Designing a minibinder against a DNA ligase D phosphoesterase domain

The target is a DNA ligase D 3'-phosphoesterase domain-containing protein from the Terrabacteria group.

Target sequence: MAQRFVVQVHDATRLHFDVRIESGGVLRSWAVPKGPSMDPGVRRLAVQVDDHDLAAGEFEGVHQGRRRGTGAVIIWDEGTADVVRDEPDRLSIVLDGHKLAGRFELVRTGGTQWILVKGADDHARRGSDVAHDQPASVRSGRTWQEVAALEQPTR

Starting binder: METIREVLDRFDRRGSFPFYTPEELRRLYRRAARIDRDFIERILRRYPGASSFDIIFDLADYYDDDELILLKALIEEELRR

Computed backbone of the complex, before any changes:
């Protein structure tokens, strides 16, 4: 059964990507400092965080009331995730998004530490850096900087 | 006191580095040989009270992913003590 996935970019204390996979009425979530890659030779640190409600995955805008970072959030990618393997320490998925496509593996290495890797399939793009090269929201076409500027007071 | 090599041997036994070929693991361990307890302690002193999550996200621009994976594991080990 295909589930929803969403990847948000969040300018918080530090800029990071949040990779979220719908499961059982919640979004299972990992913070990925450098964002997902389409290059199978790249191993990304992914840190599991608390599950989020489904509404959190629809948010694009600025979180208020913070001193660090702008609080800007964009929906960097979204689509469906076909869960092929779901075990306590391993999640194997096939993504069908605007930026991410094909097989991905999340493997837990201890505590909240996981490693995120693109599978070597026809969607793989060796040498690419999609997180850096395609920074804009798939919904608005805005970068997180643009969202931050639009939602700040003009003075 | 446990050496960095002994910590890495334990991580290897637990499968902490999936998706690494044997050659990649050997390179990772050579990089790790330059990391000592003083280096980890200096990091922790720069980030008093911070979680490994906050530390690693702050360091992300300065290290490659293999280094970040290693550092997160080592920092967590040190914080556990």
């Amino acid at each position: 059964m295909a589930q929803r996935f969403v990847v948000q970019v969040h300018d918080a204390t530090r800029l990071h990507f949040d990779v979220r996979i719908e499961s059982g009425g919640v979004l299972r979530s990992w913070a990925v400092p450098k964002g997902p890659s389409m290059d199978p030779g790249v191993r990304r640190l992914a840190v599991q965080v608390d599950d989020h409600d489904l509404a959190a995955g629809e948010f694009e805008g600025v979180h208020q009331g913070r001193r660090r970072g702008t609080g800007a959030v964009i929906i960097w990618d979204e689509g469906t995730a076909d869960v092929v393997r779901d075990e306590p320490d391993r999640l194997s998925i096939v993504l069908d998004g605007h930026k991410l496509a094909g097989r991905f593996e999340l493997v837990r290495t201890g505590g909240t530490q996981w490693i995120l890797v693109k599978g070597a399939d026809d969607h793989a793009r060796r040498g690419s850096d999609v997180a850096h090269d395609q920074p804009a929201s798939v919904r608005s076409g805005r970068t997180w900087q643009e969202v931050a500027a639009l939602e700040q007071p003009t003075r | 006191m446990e050496t960095i090599r002994e910590v890495l041997d334990r991580f290897d036994r637990r499968g902490s580095f999936p998706f690494y070929t044997p050659e990649e693991l050997r390179r990772l361990y050579r990089r790790a040989a330059r990391i000592d307890r003083d280096f980890i302690e200096r990091i922790l002193r720069r980030y008093p009270g911070a979680s490994s999550f906050d530390i690693i996200f702050d360091l992300a621009d300065y290290y490659d992913d293999d280094e970040l994976i290693l550092l997160k594991a080592l920092i967590e080990e040190e914080l556990r003590r």

All structures and binding effects here come from computer prediction, not laboratory testing.

What happens when the starting binder, the first parent, takes A60V, D66E, L68I and E76K? D66 forms a salt bridge with target R43 and L68 rests on target K34, while A60 and E76 only graze the target. The result is a large predicted loss, and the parent stays. The mutant has no reliable docked position, so no single change can be blamed.

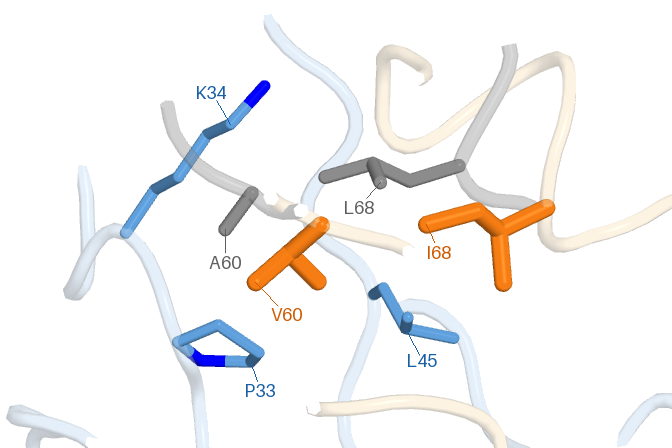
L68I and A60V near target P33, K34 and L45, with old side chains gray, new ones orange and target residues blue. These views use one predicted model apiece and draw its polar contacts as dashes; some don't hold up in repeat predictions, and the text doesn't count them.

How do Y20F and K72Y fare? Y20 lies against target R43, and K72, in helix 5, against target L45, V47 and Q113. Predicted affinity is much higher, and this mutant becomes the parent. F20 still meets R43, while Y72 keeps the lysine's partners and adds a hydrogen bond to target T112. A ring probably suits this partly nonpolar patch better than a flexible, charged chain, though F20 may share the credit.

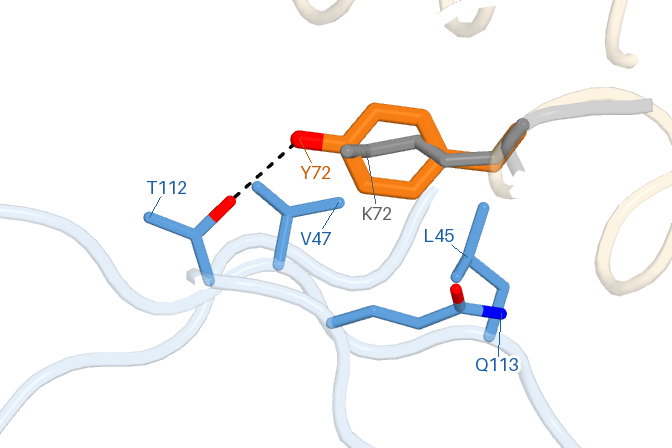
K72Y beside target L45, V47, T112 and Q113.

What follows from S16R, F19L and F53L? Loop residue S16 skims target T109 and I115, F19 covers target R43, V107, I115 and V117, and F53 contacts target A31, V47 and V49. The mutant is predicted to bind better and is carried forward. R16 hydrogen-bonds to the target's T109 backbone and Q113. Both leucines cover less surface, although L19 retains the backbone hydrogen bond to R43. Arginine's reach is a plausible source of the gain.

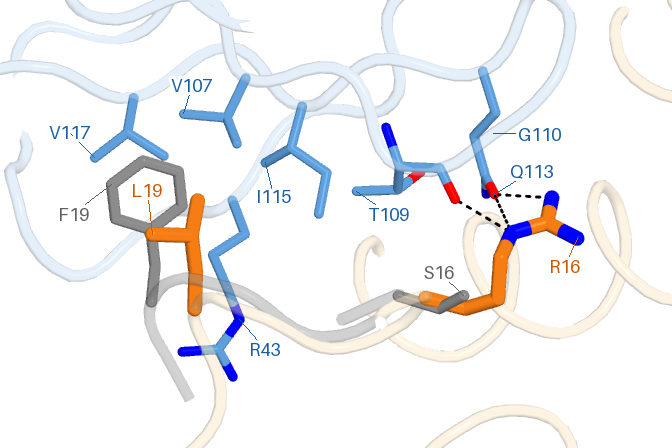
F19L and S16R with target R43, V107, T109, Q113 and I115.

What do L19I and Y63E do? L19 sits on target V107 and I115 and bonds through its backbone to R43, while Y63 makes a backbone hydrogen bond to target K34. Predicted affinity is about the same, so the parent stays. I19 gives up the R43 bond but reaches target V117, perhaps an even trade. E63 keeps the K34 bond, which needs no particular side chain.

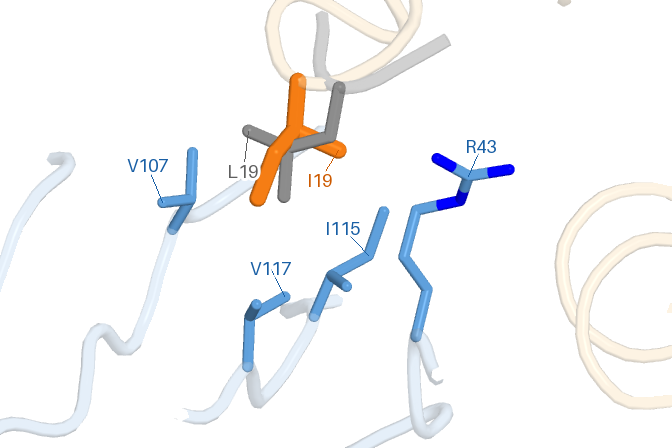
L19I with target R43, V107, I115 and V117.

What about L19H, E24S, A60I and L68I? Besides L19's contacts, these touch on E24's salt bridge to target R43, A60's backbone bond to target K34 and L68's packing there. The combination is computed to be unfavorable and is dropped. I60 packs against target P33 and K34, and I68 against L45, but H19 and S24 merely brush R43. Losing both nonpolar cover and a charge pair probably outweighs the new packing.

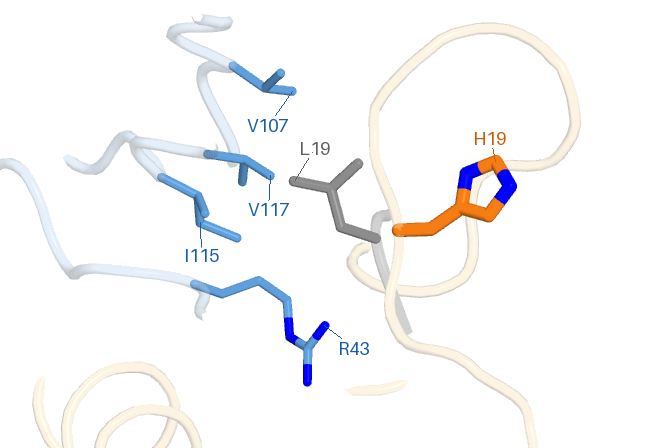
L19H with target R43, V107, I115 and V117.

How does the parent respond to G15R, L19V, D65I and L68W? G15 skims target T109, L19 covers V107 and I115, D65 pairs with target R44, and L68 leans on K34. Predicted affinity is far lower, and the parent is kept. No dependable binding arrangement emerges. Isoleucine cannot replace D65's salt bridge and tryptophan may crowd the site, but both explanations are conjecture.

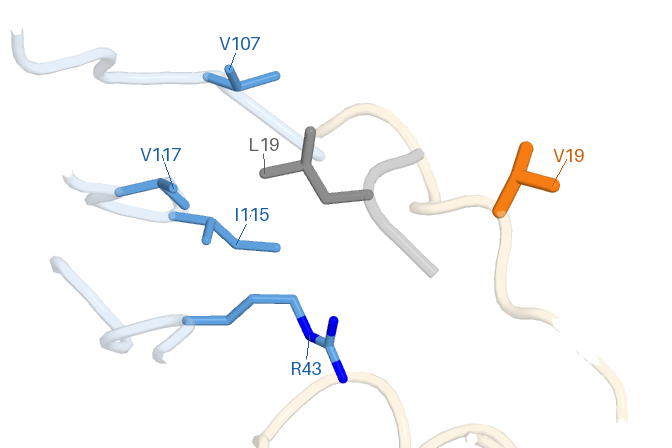
L19V, laid onto the parent's pose, with target R43, V107, I115 and V117.

Where do L19F, L68R, Y72F and A73T lead? L19 and L68 sit as before, Y72 hydrogen-bonds to target T112, and A73 grazes target Q113. They bring a large predicted loss and are discarded. F19 regains its broad packing and T73 bonds to Q113, but F72 lacks the hydroxyl for T112, and R68 puts positive charge near target R44. The repulsion and the missing bond are likely contributors.

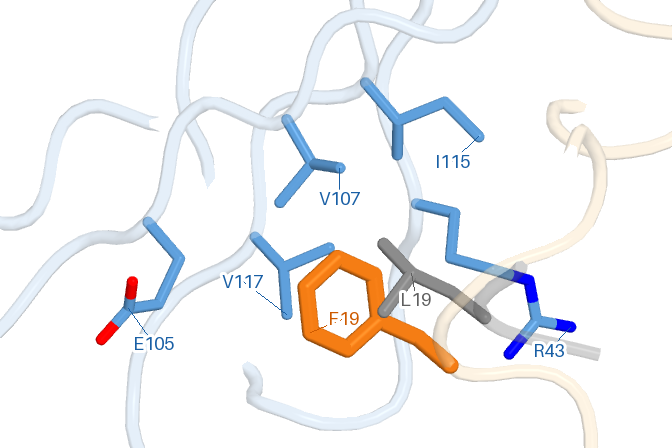
L19F with target R43, V107, I115 and V117.

What is the effect of R16H, I69M and Y72P? R16 bonds to target T109 and Q113, I69 nestles against target R43, L45 and I115, and Y72 spans L45, V47, T112 and Q113. The mutant is predicted to bind much worse and is set aside. M69 preserves the isoleucine's contacts, but the new histidine finds no lasting partner, and P72 loses V47 and T112. Proline, unable to donate a backbone hydrogen bond, may also distort helix 5.

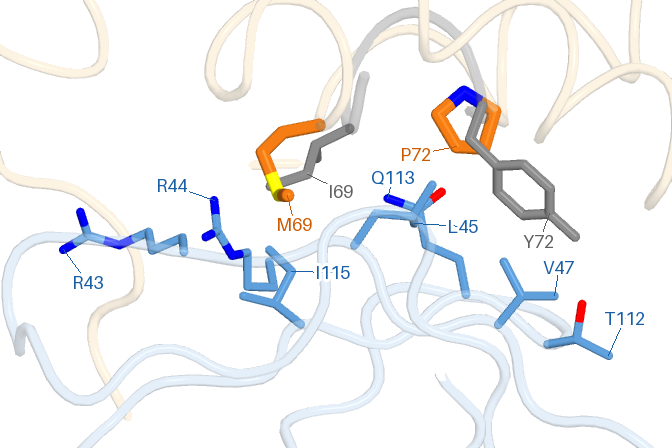
I69M and Y72P with target R43, L45, V47, T112, Q113 and I115.

How do F57Y, D64S and E76Q compare? F57, in helix 4, contacts target R14, H16, A31 and P33, D64 hardly meets target K34, and E76 hydrogen-bonds to target T112. Predicted affinity is essentially unchanged, and the parent remains. Y57 keeps only H16 and P33, S64 stays peripheral, and Q76 loses the T112 bond. Those lost contacts appear to be dispensable.

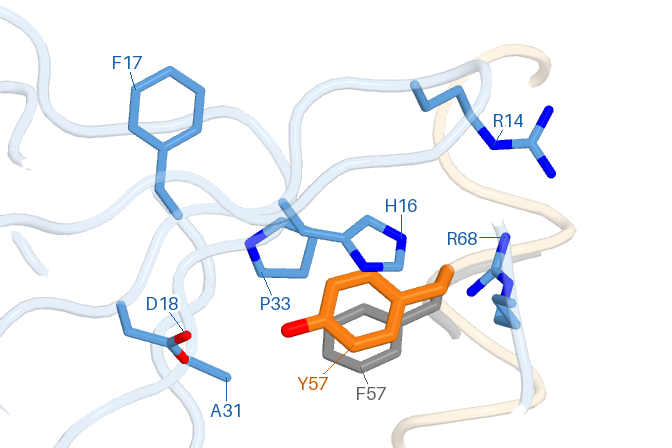
F57Y with target R14, H16, A31 and P33.

What comes of R16D, P18G, Y72F and A73R? R16 and P18 both rest on target T109, Y72 bonds to target T112, and A73 lies near Q113. This set is expected to reduce affinity and is not kept. D16 and G18 lose their hold on T109, F72 packs without the T112 bond, and R73 only skims the target from T109 to Q113. Such light contact probably cannot replace the missing hydrogen bonds.

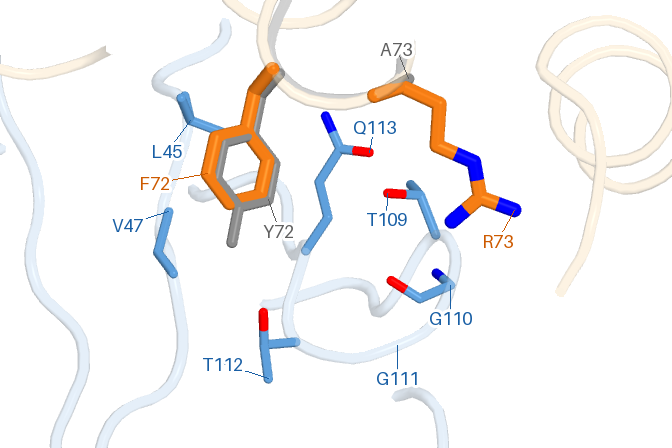
Y72F and A73R with target L45, V47, T109, T112 and Q113.

What if the changes are F20I and L68A? F20 lies against target R43, and L68 against target K34. Predicted affinity is much lower, leaving the parent in place. I20 still meets R43, but A68 only grazes target L45, and the binder's R16 and L19 lose their bonds to target Q113 and R43. Isoleucine may support this loop less well than a ring, or alanine may leave a gap beside helix 5.

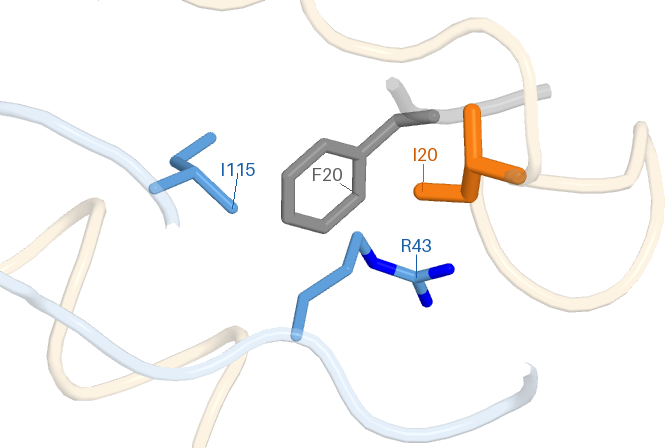
F20I with target R43 and I115.

What do R5E, E41R, F57L and E77D bring? Only F57 has steady contacts, with target R14, H16, A31 and P33. There is a predicted gain, and this mutant is the new parent. L57 keeps all but A31, binder L68 now reaches target P33, and the other changed residues stay off the interface. Leucine may let the helices settle more closely, but the contacts do not clearly explain the gain, and the distant changes could matter.

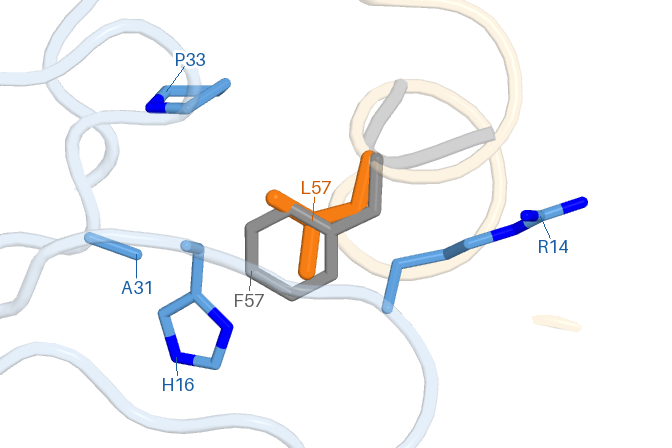
F57L with target R14, H16, A31 and P33.

How do the conservative changes E24D and I69V play out? E24 pairs with target R43, while I69 packs against target R43, L45 and I115 and bonds through its backbone to Q113. The mutant is predicted to bind worse, so the parent stands. D24 preserves the salt bridge, but V69 loses R43 and the Q113 bond. Valine is probably too short here, although the shorter acid may also contribute.

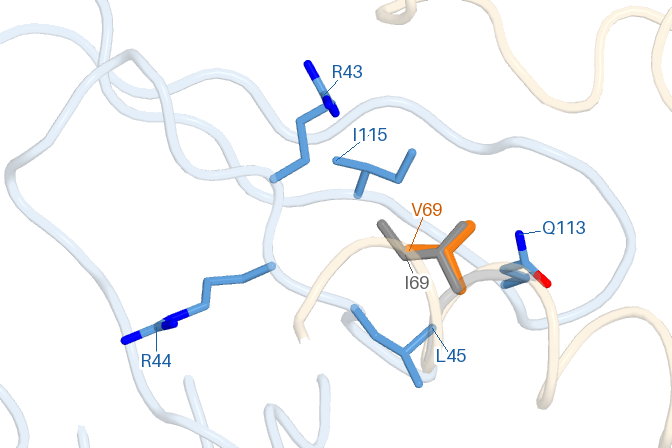
I69V with target R43, L45, Q113 and I115.

What results from L19V, D54N, D64F and L68I? L19 holds target R43, V107 and I115, L68 covers target P33 and L45, and D54 and D64 are marginal. The set is computed to be strongly unfavorable and is dropped. V19 keeps the leucine's contacts, N54 and F64 add nothing, and I68 trades P33 for K34. Binder D66 loses its salt bridge to R43, while D61 gains one to target R14. These shifts do not readily explain so large a loss.

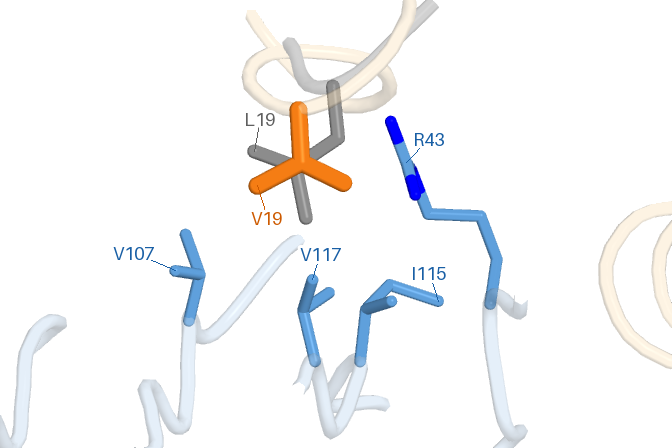
L19V with target R43, V107, I115 and V117.

What happens with A60L, D66I and Y72D? A60's backbone bonds to target K34, D66 pairs with target R43, and Y72 covers target L45 and V47 while bonding to T112. A large predicted loss follows, and the parent is retained. L60 packs against P33 and K34 without the backbone bond, I66 makes no lasting contact, and D72 bonds to Q113 but loses V47 and T112. Removing a salt bridge and placing charge beside nonpolar residues probably both hurt.

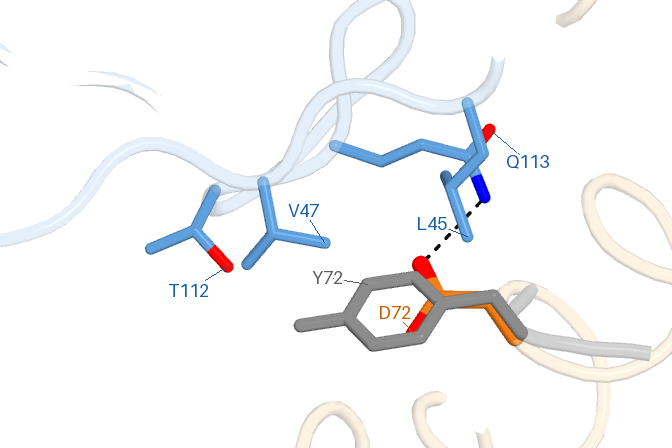
Y72D with target L45, V47, T112 and Q113.

How do R16Y, E24K and D54E turn out? R16 bonds to target T109 and Q113, E24 pairs with target R43, and D54 grazes target T13. They are expected to reduce affinity sharply and are not adopted. Y16 lies on T109 and G110 without the hydrogen bonds, E54 is out of contact, and K24 faces R43 with like charge. The lost bonds and the repulsion are the likely causes.

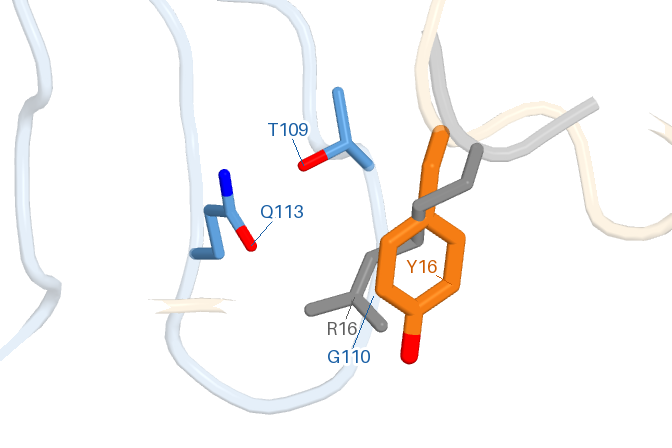
R16Y with target T109, G110 and Q113.

The best design carries R5E, S16R, F19L, Y20F, E41R, F53L, F57L, K72Y and E77D. It is predicted to bind far better than the starting binder, with a confidently modelled interface.

Final binder: METIEEVLDRFDRRGRFPLFTPEELRRLYRRAARIDRDFIRRILRRYPGASSLDIILDLADYYDDDELILLYALIEDELRR

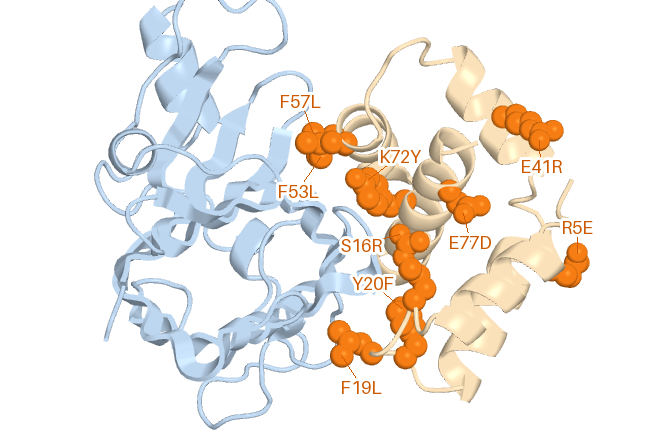
The final complex, with the target pale blue, the binder pale orange and side chains that differ from the start as orange spheres.

The predictions favor nonpolar cover over the target's strands, bordered by acids and hydrogen bonds. Binder L19, L53, I56, L68, I69 and Y72 cover target A31, L45, V47, V107 and I115, while L57 meets H16 and P33 and F20 rests on R43. Leucine serves at 53 and 57, and leucine or isoleucine at 19. Binder E24 and D66 pair with target R43, D65 with R44, and D58 with R14. Arginine at 16 and tyrosine at 72 supply hydrogen bonds to target T109, T112 and Q113.

The predictions disfavor positive charge beside target R43 or R44, removing the acids that pair with them, shortening I69, enlarging A60, and replacing R16, L68 or Y72. Because every mutant combines several changes, these preferences remain inferences about the individual positions.